The target was an acyl-CoA thioester hydrolase from Actinomycetes.

Target sequence: MARFTTDVALRWSDMDVFGHVNNNKFMVLLEEARVAMMFDTAEAAGITGFREGVVVARHEVDFLLPVTVPAETRVEVWIERIGNSSFTFAYELFANDKLALKARSVMVPFNTETQRPRRVTAAERDFLERWTD

Starting binder, a nanobody (both chains numbered sequentially): DVQLQASGGGSVQAGGSLRLSCVASQNIEDIFMMGWYRQVPGSQRERVALIGRSLISYAGSVEGRFTISRDNAKNSIYLQMNNLKPEDSAVYYCRAYKGGQYWGQGTQVTVSS

Modelled complex:
Amino acid sequence: MARFTTDVALRWSDMDVFGHVNNNKFMVLLEEARVAMMFDTAEAAGITGFREGVVVARHEVDFLLPVTVPAETRVEVWIERIGNSSFTFAYELFANDKLALKARSVMVPFNTETQRPRRVTAAERDFLERWTD
Amino acid sequence: DVQLQASGGGSVQAGGSLRLSCVASQNIEDIFMMGWYRQVPGSQRERVALIGRSLISYAGSVEGRFTISRDNAKNSIYLQMNNLKPEDSAVYYCRAYKGGQYWGQGTQVTVSS
């Protein structure tokens, strides 16, 4: 099955006073990774509905190993679950080839003009299923 | 609304180098993600490199040869292209994501054998 993989760069300034990368920096990095996945692959598939109307309903994050800089880091992103009106990203972050973080994000397609959740379309489901693992 | 101005294309022989520049009309610290794509006639645009606050990603075909970077003071991203090959010949496009998708005009890179 397909996982979207991207290298990430962490800077010395991402570390907190305790000498480890601040947990909040990982949340920004995960957002960048899922947007990179969606941006490239959704556009190539002609899927435009996620552009303006997807919100995060829940994040779950397990911090498995502290990360210090410098480190060779990469993130793997895939789709874990597709519901009727939601879908779930899964992530694994590796630092120096060791699993350092696991996460999930529950996403809800949303219409910003009506302020209501909407269903995942058939085309969106077909796209998301290509990235299940 | 983000306007992007790409430059730096040209012709070089195989093994040569070029540096592409892309200037944004807005502070790039406020732009979520930027990158470079390329297109050969008859094919879809393909990702070459992406840069966010923490994320840097390369296509496998250019990794080790190309380097993306950003200069916040100049509102610019760059693509340093080393050890160029004929298959790198394409129109290169700068892209930005900030709530929507924005593209610059292309700049032609031609690598002769």

All structures here were computer models, and every effect on binding was predicted from them rather than measured.

## Trial 1: Binder positions 32 and 95

With F to K at position 32 and R to Q at position 95, binding would probably have been compromised. In CDR1, F32 had rested against the target's helical E31, E32 and V35. In CDR3, R95 had formed salt bridges with target D40 and E43. The variant had no reliable pose, so neither substitution could be singled out. The starting design remained the running best.

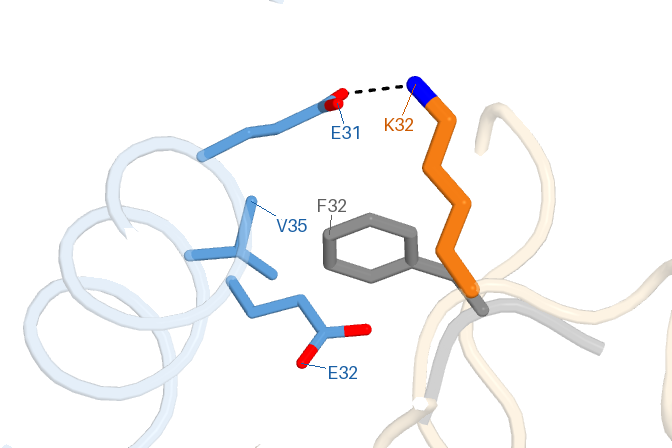
F to K at position 32 beside target E31, E32 and V35, with the old side chain gray, the new one orange and target residues blue. Dashes in these pictures mark polar contacts in a single prediction; only those that persist from model to model count as bonds in the text.

## Trial 2: Binder positions 52 and 96

The variant with G to R at position 52 and A to E at position 96 was predicted to have lower affinity and was dropped. G52 in CDR2 had only grazed target E32, and A96 had no consistent partner. Arginine may have needed more room than glycine left, but the placement was too uncertain to tell.

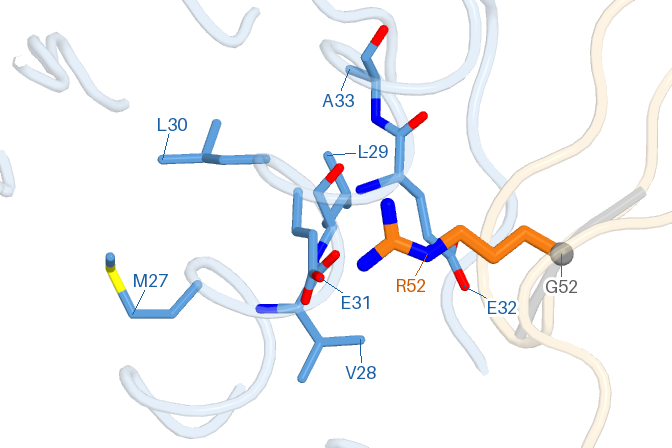
G to R at position 52 near target M27 through A33, with the variant laid onto the earlier pose.

## Trial 3: Binder position 55

There was reason to expect that L to F at position 55 made binding weaker. This CDR2 leucine had nestled between the target's strand (T6, V8) and helix (E32, A33), its backbone hydrogen-bonded to target E32. Phenylalanine gave no dependable pose and was not kept. A rigid ring perhaps fitted poorly with the rest of this binder unchanged.

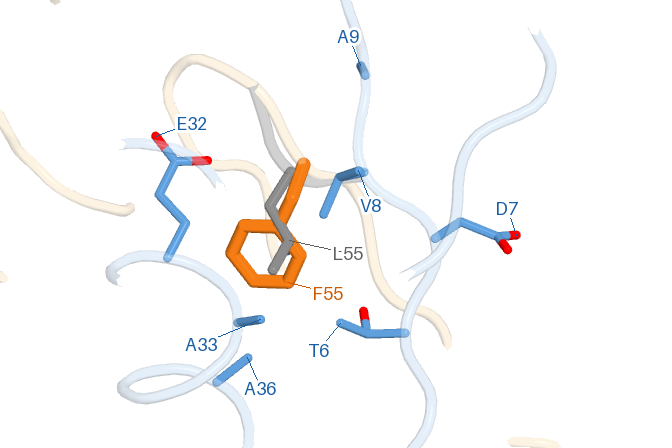
L to F at position 55 among target T6 through A9, E32, A33 and A36.

## Trial 4: Binder positions 50, 57 and 99

This trial combined L to T at position 50, S to Q at position 57 and G to L at position 99. Predicted affinity worsened, and the running best stood. L50 had covered target A36, S57 had hydrogen-bonded to target T6, and G99 had brushed target R51. Polar threonine may have covered the alanine less well, though the uncertain pose left the cause open.

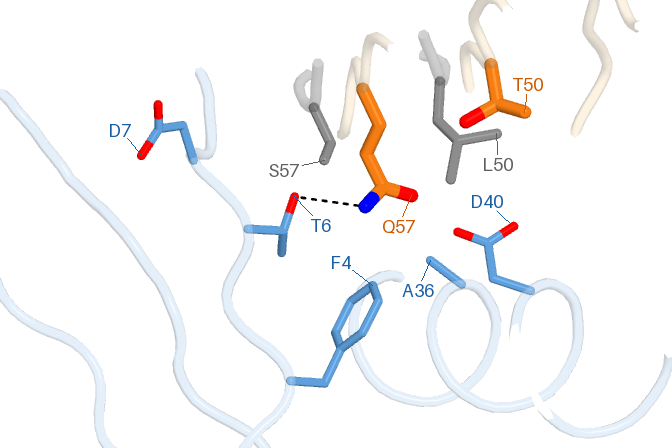
S to Q at position 57 and L to T at position 50, with target F4, T6, D7, A36 and D40.

## Trial 5: Binder positions 32 and 50

According to the prediction, the variant with F to Y at position 32 and L to V at position 50 bound worse than the running best. It could not be placed reliably and was discarded. These modest changes added a hydroxyl to the ring facing target V35 and shortened the side chain over target A36. Either might have disturbed nonpolar packing along the helix.

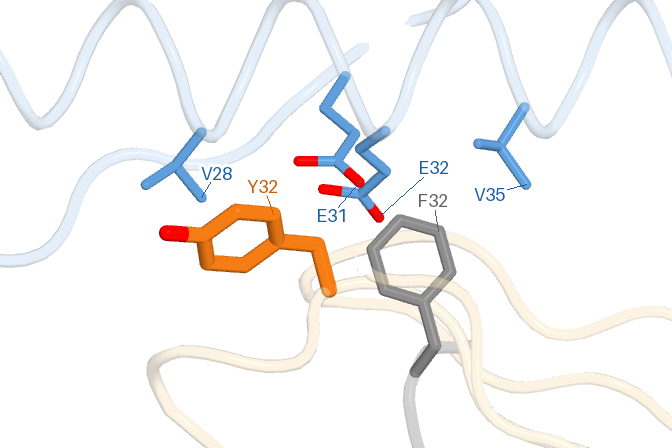
F to Y at position 32 beside target V28, E31, E32 and V35.

## Trial 6: Binder positions 97 and 101

With Y to M at position 97 and Q to I at position 101, binding would probably have been about the same. In CDR3, methionine kept the tyrosine's contacts with target V35 and F39, suggesting that hydrophobic bulk sufficed there. I101 leaned on target R51, which glutamine had only skimmed, while binder M33 lost target A36 and binder L55 lost target V8. Neither substitution was kept.

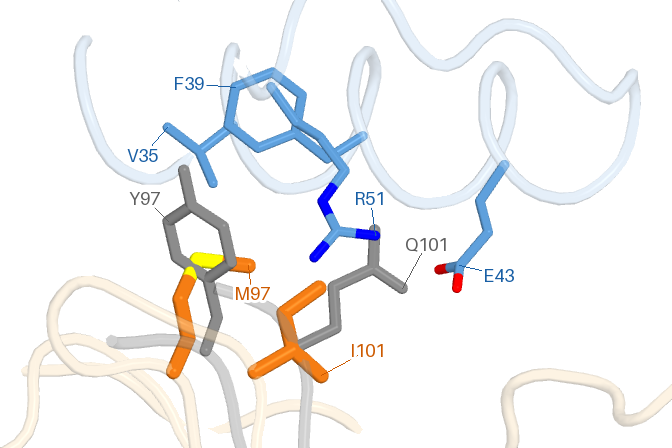
Y to M at position 97 and Q to I at position 101, with target V35, F39, E43 and R51.

## Trial 7: Binder positions 100 and 101

The pairing of G to D at position 100 and Q to F at position 101 was predicted to enhance affinity. Glycine had lacked a steady partner, whereas D100 formed a salt bridge with target R51. F101 settled against target F39, turning a glancing contact into aromatic packing. Together these plausibly outweighed the CDR2 contacts lost with target T6, V8 and A9. Both substitutions entered the running best.

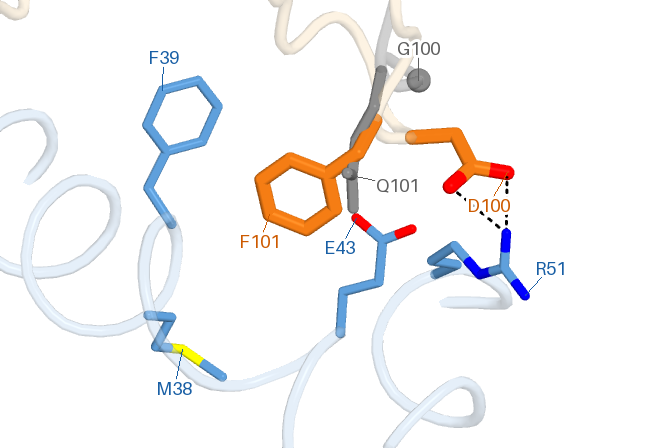
Q to F at position 101 and G to D at position 100, with target M38, F39, E43 and R51.

## Trial 8: Binder positions 53, 55 and 100

R to I at position 53, L to Y at position 55 and D to L at position 100 were together expected to make binding much weaker. The backbones of R53 and L55 had both hydrogen-bonded to target E32, and leucine could not reproduce the bridge from D100 to target R51. With no trustworthy pose, the loss could not be assigned to one substitution. All were set aside.

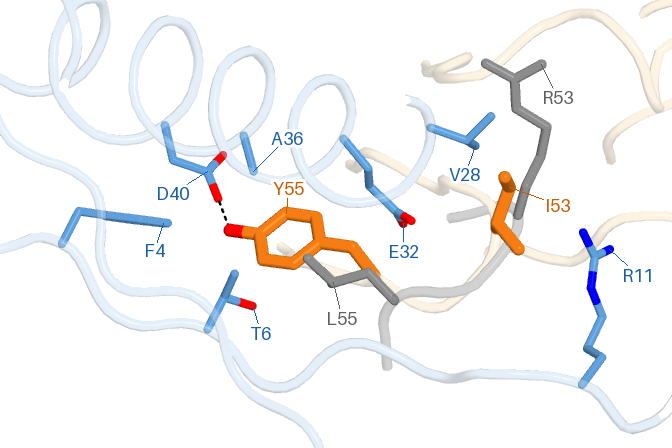
L to Y at position 55 and R to I at position 53, with target F4, T6, R11, V28, E32, A36 and D40.

## Trial 9: Binder positions 55 and 101

This trial joined L to F at position 55 with F to E at position 101. Predicted affinity worsened sharply, and the running best was unchanged. F55 had already fared poorly alone, and E101 put a charge where a ring had met target F39. Both were plausible liabilities, although no convincing pose emerged.

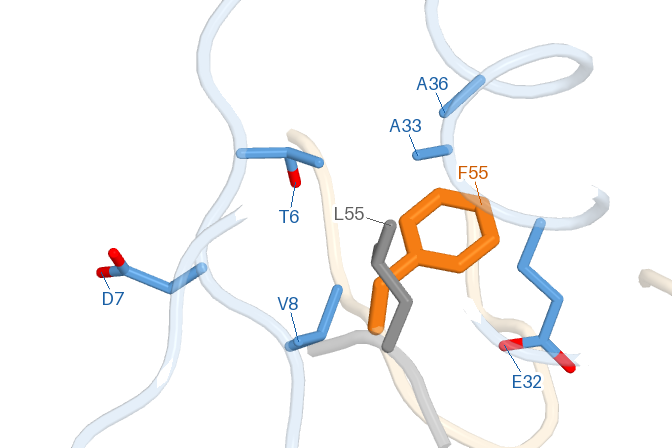
L to F at position 55 among target T6, D7, V8, E32, A33 and A36.

## Trial 10: Binder positions 32 and 96

According to the prediction, the variant with F to I at position 32 and A to V at position 96 bound worse than the running best, so it was dropped. I32 still touched target E32 and V35 but no longer reached E31. V96, like alanine, found no steady partner. Reduced coverage of the helix may have contributed, even though binder L55 regained target V8.

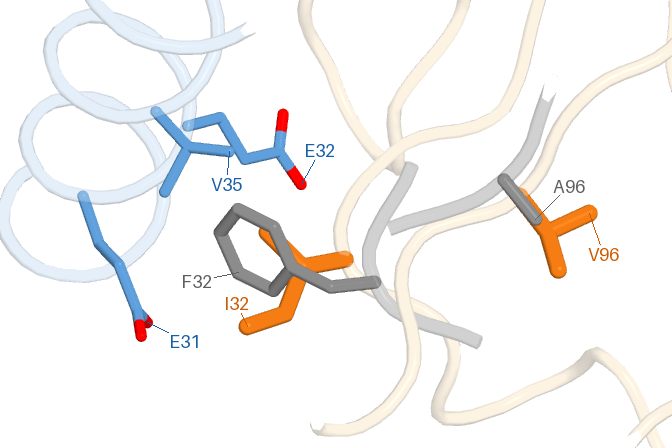
F to I at position 32 and A to V at position 96, with target E31, E32 and V35.

## Trial 11: Binder position 55

With L to Y at position 55 alone, binding would probably have been severely compromised. Leucine had lain against target T6 and E32, whereas the tyrosine variant had no dependable pose and was not retained. As with phenylalanine, the binder as it then stood seemed unable to accommodate a ring there.

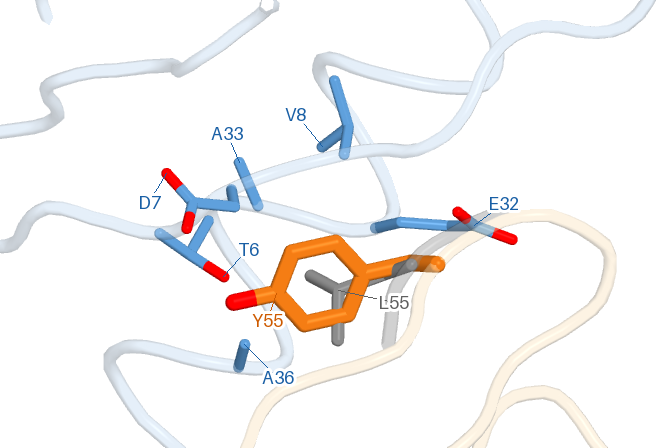
L to Y at position 55 among target T6, D7, V8, E32, A33 and A36, with the variant laid onto the earlier pose.

## Trial 12: Binder positions 53, 55 and 95

The variant with R to I at position 53, L to Y at position 55 and R to G at position 95 was predicted to enhance affinity greatly, and it became the running best. I53 added nonpolar contact with target V28. Y55 spanned strand and helix, hydrogen-bonding to target T6 and reaching V8 and A36. Both kept their backbone bonds to target E32, which binder S54 now also engaged through its side chain. G95 gave up the arginine's salt bridge to target E43 and most of its contact with F39.

The same I53 and Y55 had fared badly in trial 8, with R95 present and leucine at position 100. Removing the long arginine may have let the binder settle and make room for the tyrosine, but no variant isolated that effect.

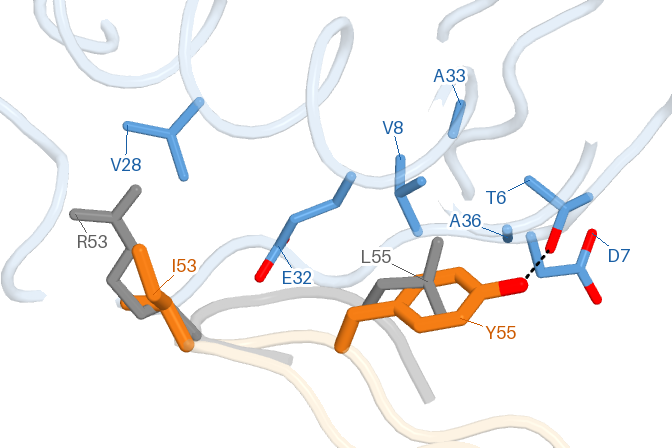
L to Y at position 55 and R to I at position 53, with target T6, D7, V8, V28, E32, A33 and A36.

## Trial 13: Binder positions 33, 100 and 102

There was reason to expect that M to I at position 33, D to N at position 100 and Y to D at position 102 made binding far weaker. M33 had stretched along target E32, V35, A36 and F39, D100 had engaged target T48, G49 and R51, and Y102 had only brushed R51. Branched isoleucine may have followed the helix less well than flexible methionine, but the unreliable pose left this unsettled. Nothing was carried forward.

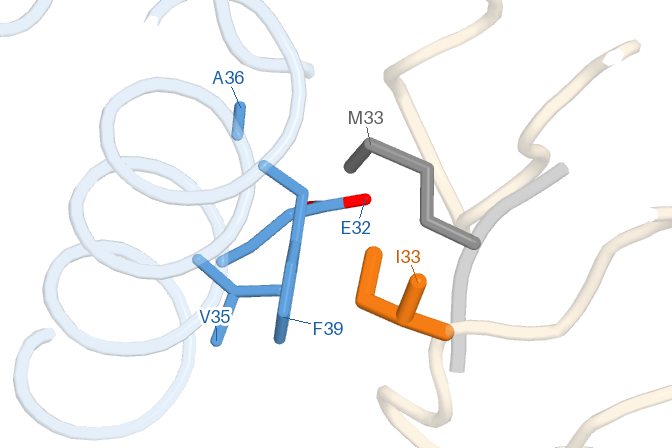
M to I at position 33 beside target E32, V35, A36 and F39.

## Trial 14: Binder positions 32, 50 and 102

This trial combined F to L at position 32, L to F at position 50 and Y to K at position 102. Predicted affinity worsened greatly, and the running best stood. The changes removed the ring beside target V35, enlarged the residue over target A36 and F39, and put a positive charge near target R51. Any could have hurt, and no pose was firm enough to distinguish them.

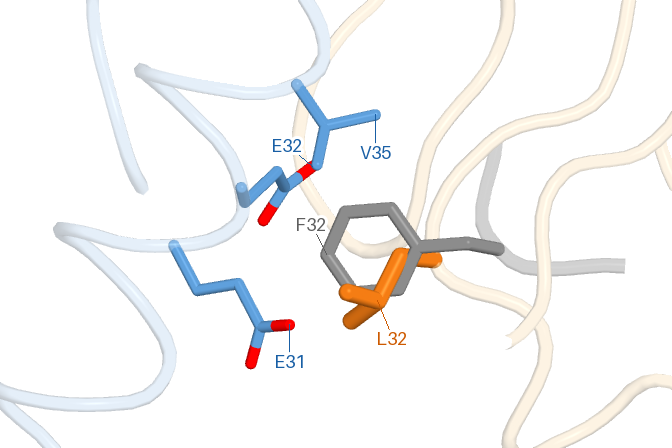
F to L at position 32 beside target E31, E32 and V35.

## Trial 15: Binder position 100

According to the prediction, the variant with D to S at position 100 bound better than the running best, which it replaced. Serine exchanged the aspartate's salt bridge and contacts with target T48 and G49 for a hydrogen bond to the backbone of target R51. Elsewhere, binder Q44 met target A45, and binder S54 bonded to the backbone of target A9. The charge was thus dispensable, perhaps because a small hydroxyl cost less to bury against this loop.

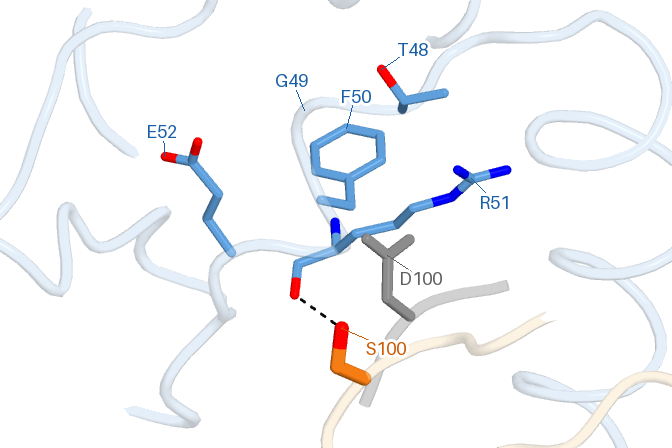
D to S at position 100 beside target T48 through E52.

## Trial 16: Binder positions 32, 53 and 97

With F to I at position 32, I to R at position 53 and Y to T at position 97, binding would probably have been badly compromised. I32 kept the phenylalanine's partners, but the shorter T97 lost target V35. R53 left target V28 and bridged to D14, close to the like-charged target R11. The pose shifted, plausibly at a cost: binder M33 and Y37 lost target F39, and Y37 lost its bond to target D40. The variant was discarded.

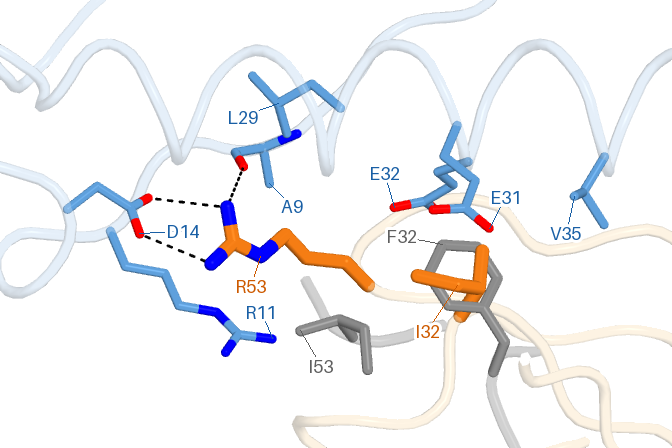
I to R at position 53 and F to I at position 32, with target A9, R11, D14, L29, E31, E32 and V35.

## Trial 17: Binder position 54

S to G at position 54 was predicted to be roughly neutral for affinity, and serine was retained. S54 had hydrogen-bonded to target K25, E32 and the backbone of A9, whereas glycine made only fleeting contacts. Neighbouring binder I53 also lost its hold on target V28 and E32. A new backbone bond between binder R45 and target A44 may have compensated, but the contacts did not really explain the tolerance.

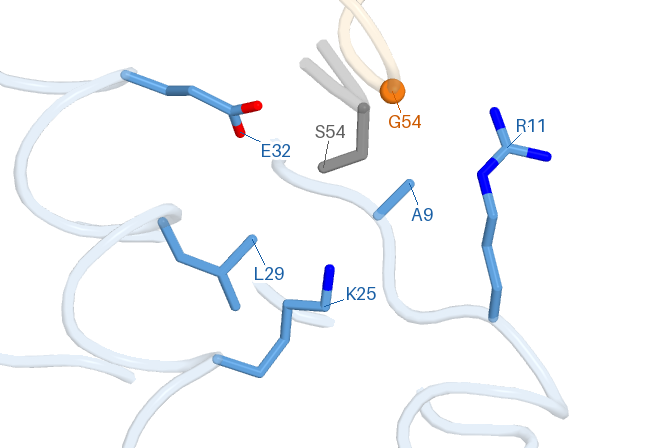
S to G at position 54 among target A9, R11, K25, L29 and E32.

## Trial 18: Binder positions 53 and 96

I to R at position 53 and A to Y at position 96 were expected to make binding much weaker, and neither was kept. Y96 found no steady partner. R53 again traded target V28 for a salt bridge to D14 beside the positive R11. The pose again shifted, pulling binder M33 and Y37 off target F39. The recurrence suggested that arginine was at fault, although it was never restored alone.

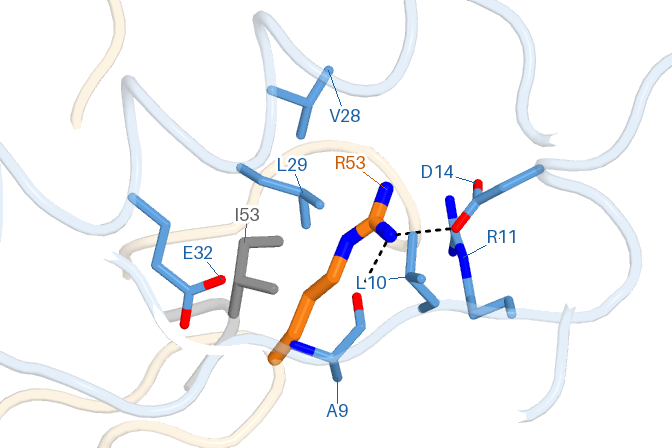
I to R at position 53 near target A9, L10, R11, D14, V28, L29 and E32, with the old binder laid onto the new pose.

## What the predictions favored

The best design came from trial 15 and was predicted to bind far better than the start, with a confidently modelled interface. It carried I53, Y55, G95, S100 and F101.

Final sequence: DVQLQASGGGSVQAGGSLRLSCVASQNIEDIFMMGWYRQVPGSQRERVALIGISYISYAGSVEGRFTISRDNAKNSIYLQMNNLKPEDSAVYYCGAYKGSFYWGQGTQVTVSS

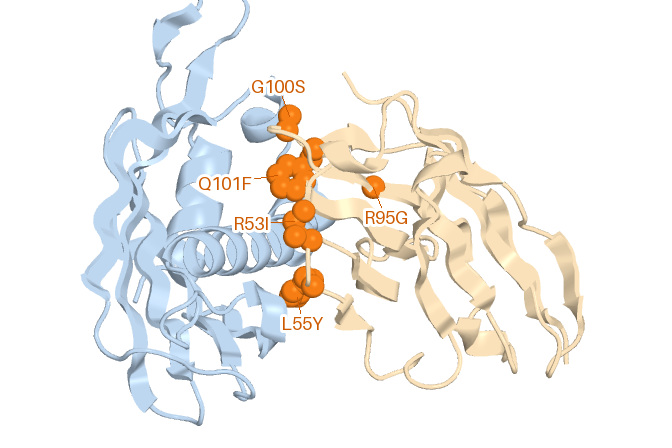
The final complex, with the target pale blue, the binder pale orange and side chains that differ from the start as orange spheres.

The predictions favored hydrophobic coverage of the target's helix from V28 to F39. Binder F32, M33, L50, Y97 and F101 supplied it, with methionine apparently tolerated at position 97. In CDR2, they favored nonpolar I53 against target V28 and Y55 between strand and helix, a pair that paid off only alongside G95. The backbone at binder positions 53 to 55 bonded to target E32, while the serine side chain at 54 was dispensable.

Polar contacts completed the interface. Framework Y37 and R47 held target D40, framework W103 bonded to target E43, and the target's loop at R51 preferred a small serine to aspartate at binder position 100.

The predictions argued against a ring at binder position 55 without the accompanying changes, and against restoring arginine at 53 near target R11. Every variant that replaced binder F32, M33, L50 or A96 also fared worse, though always with other substitutions present. Overall, close fit seemed to matter more to this target than additional salt bridges.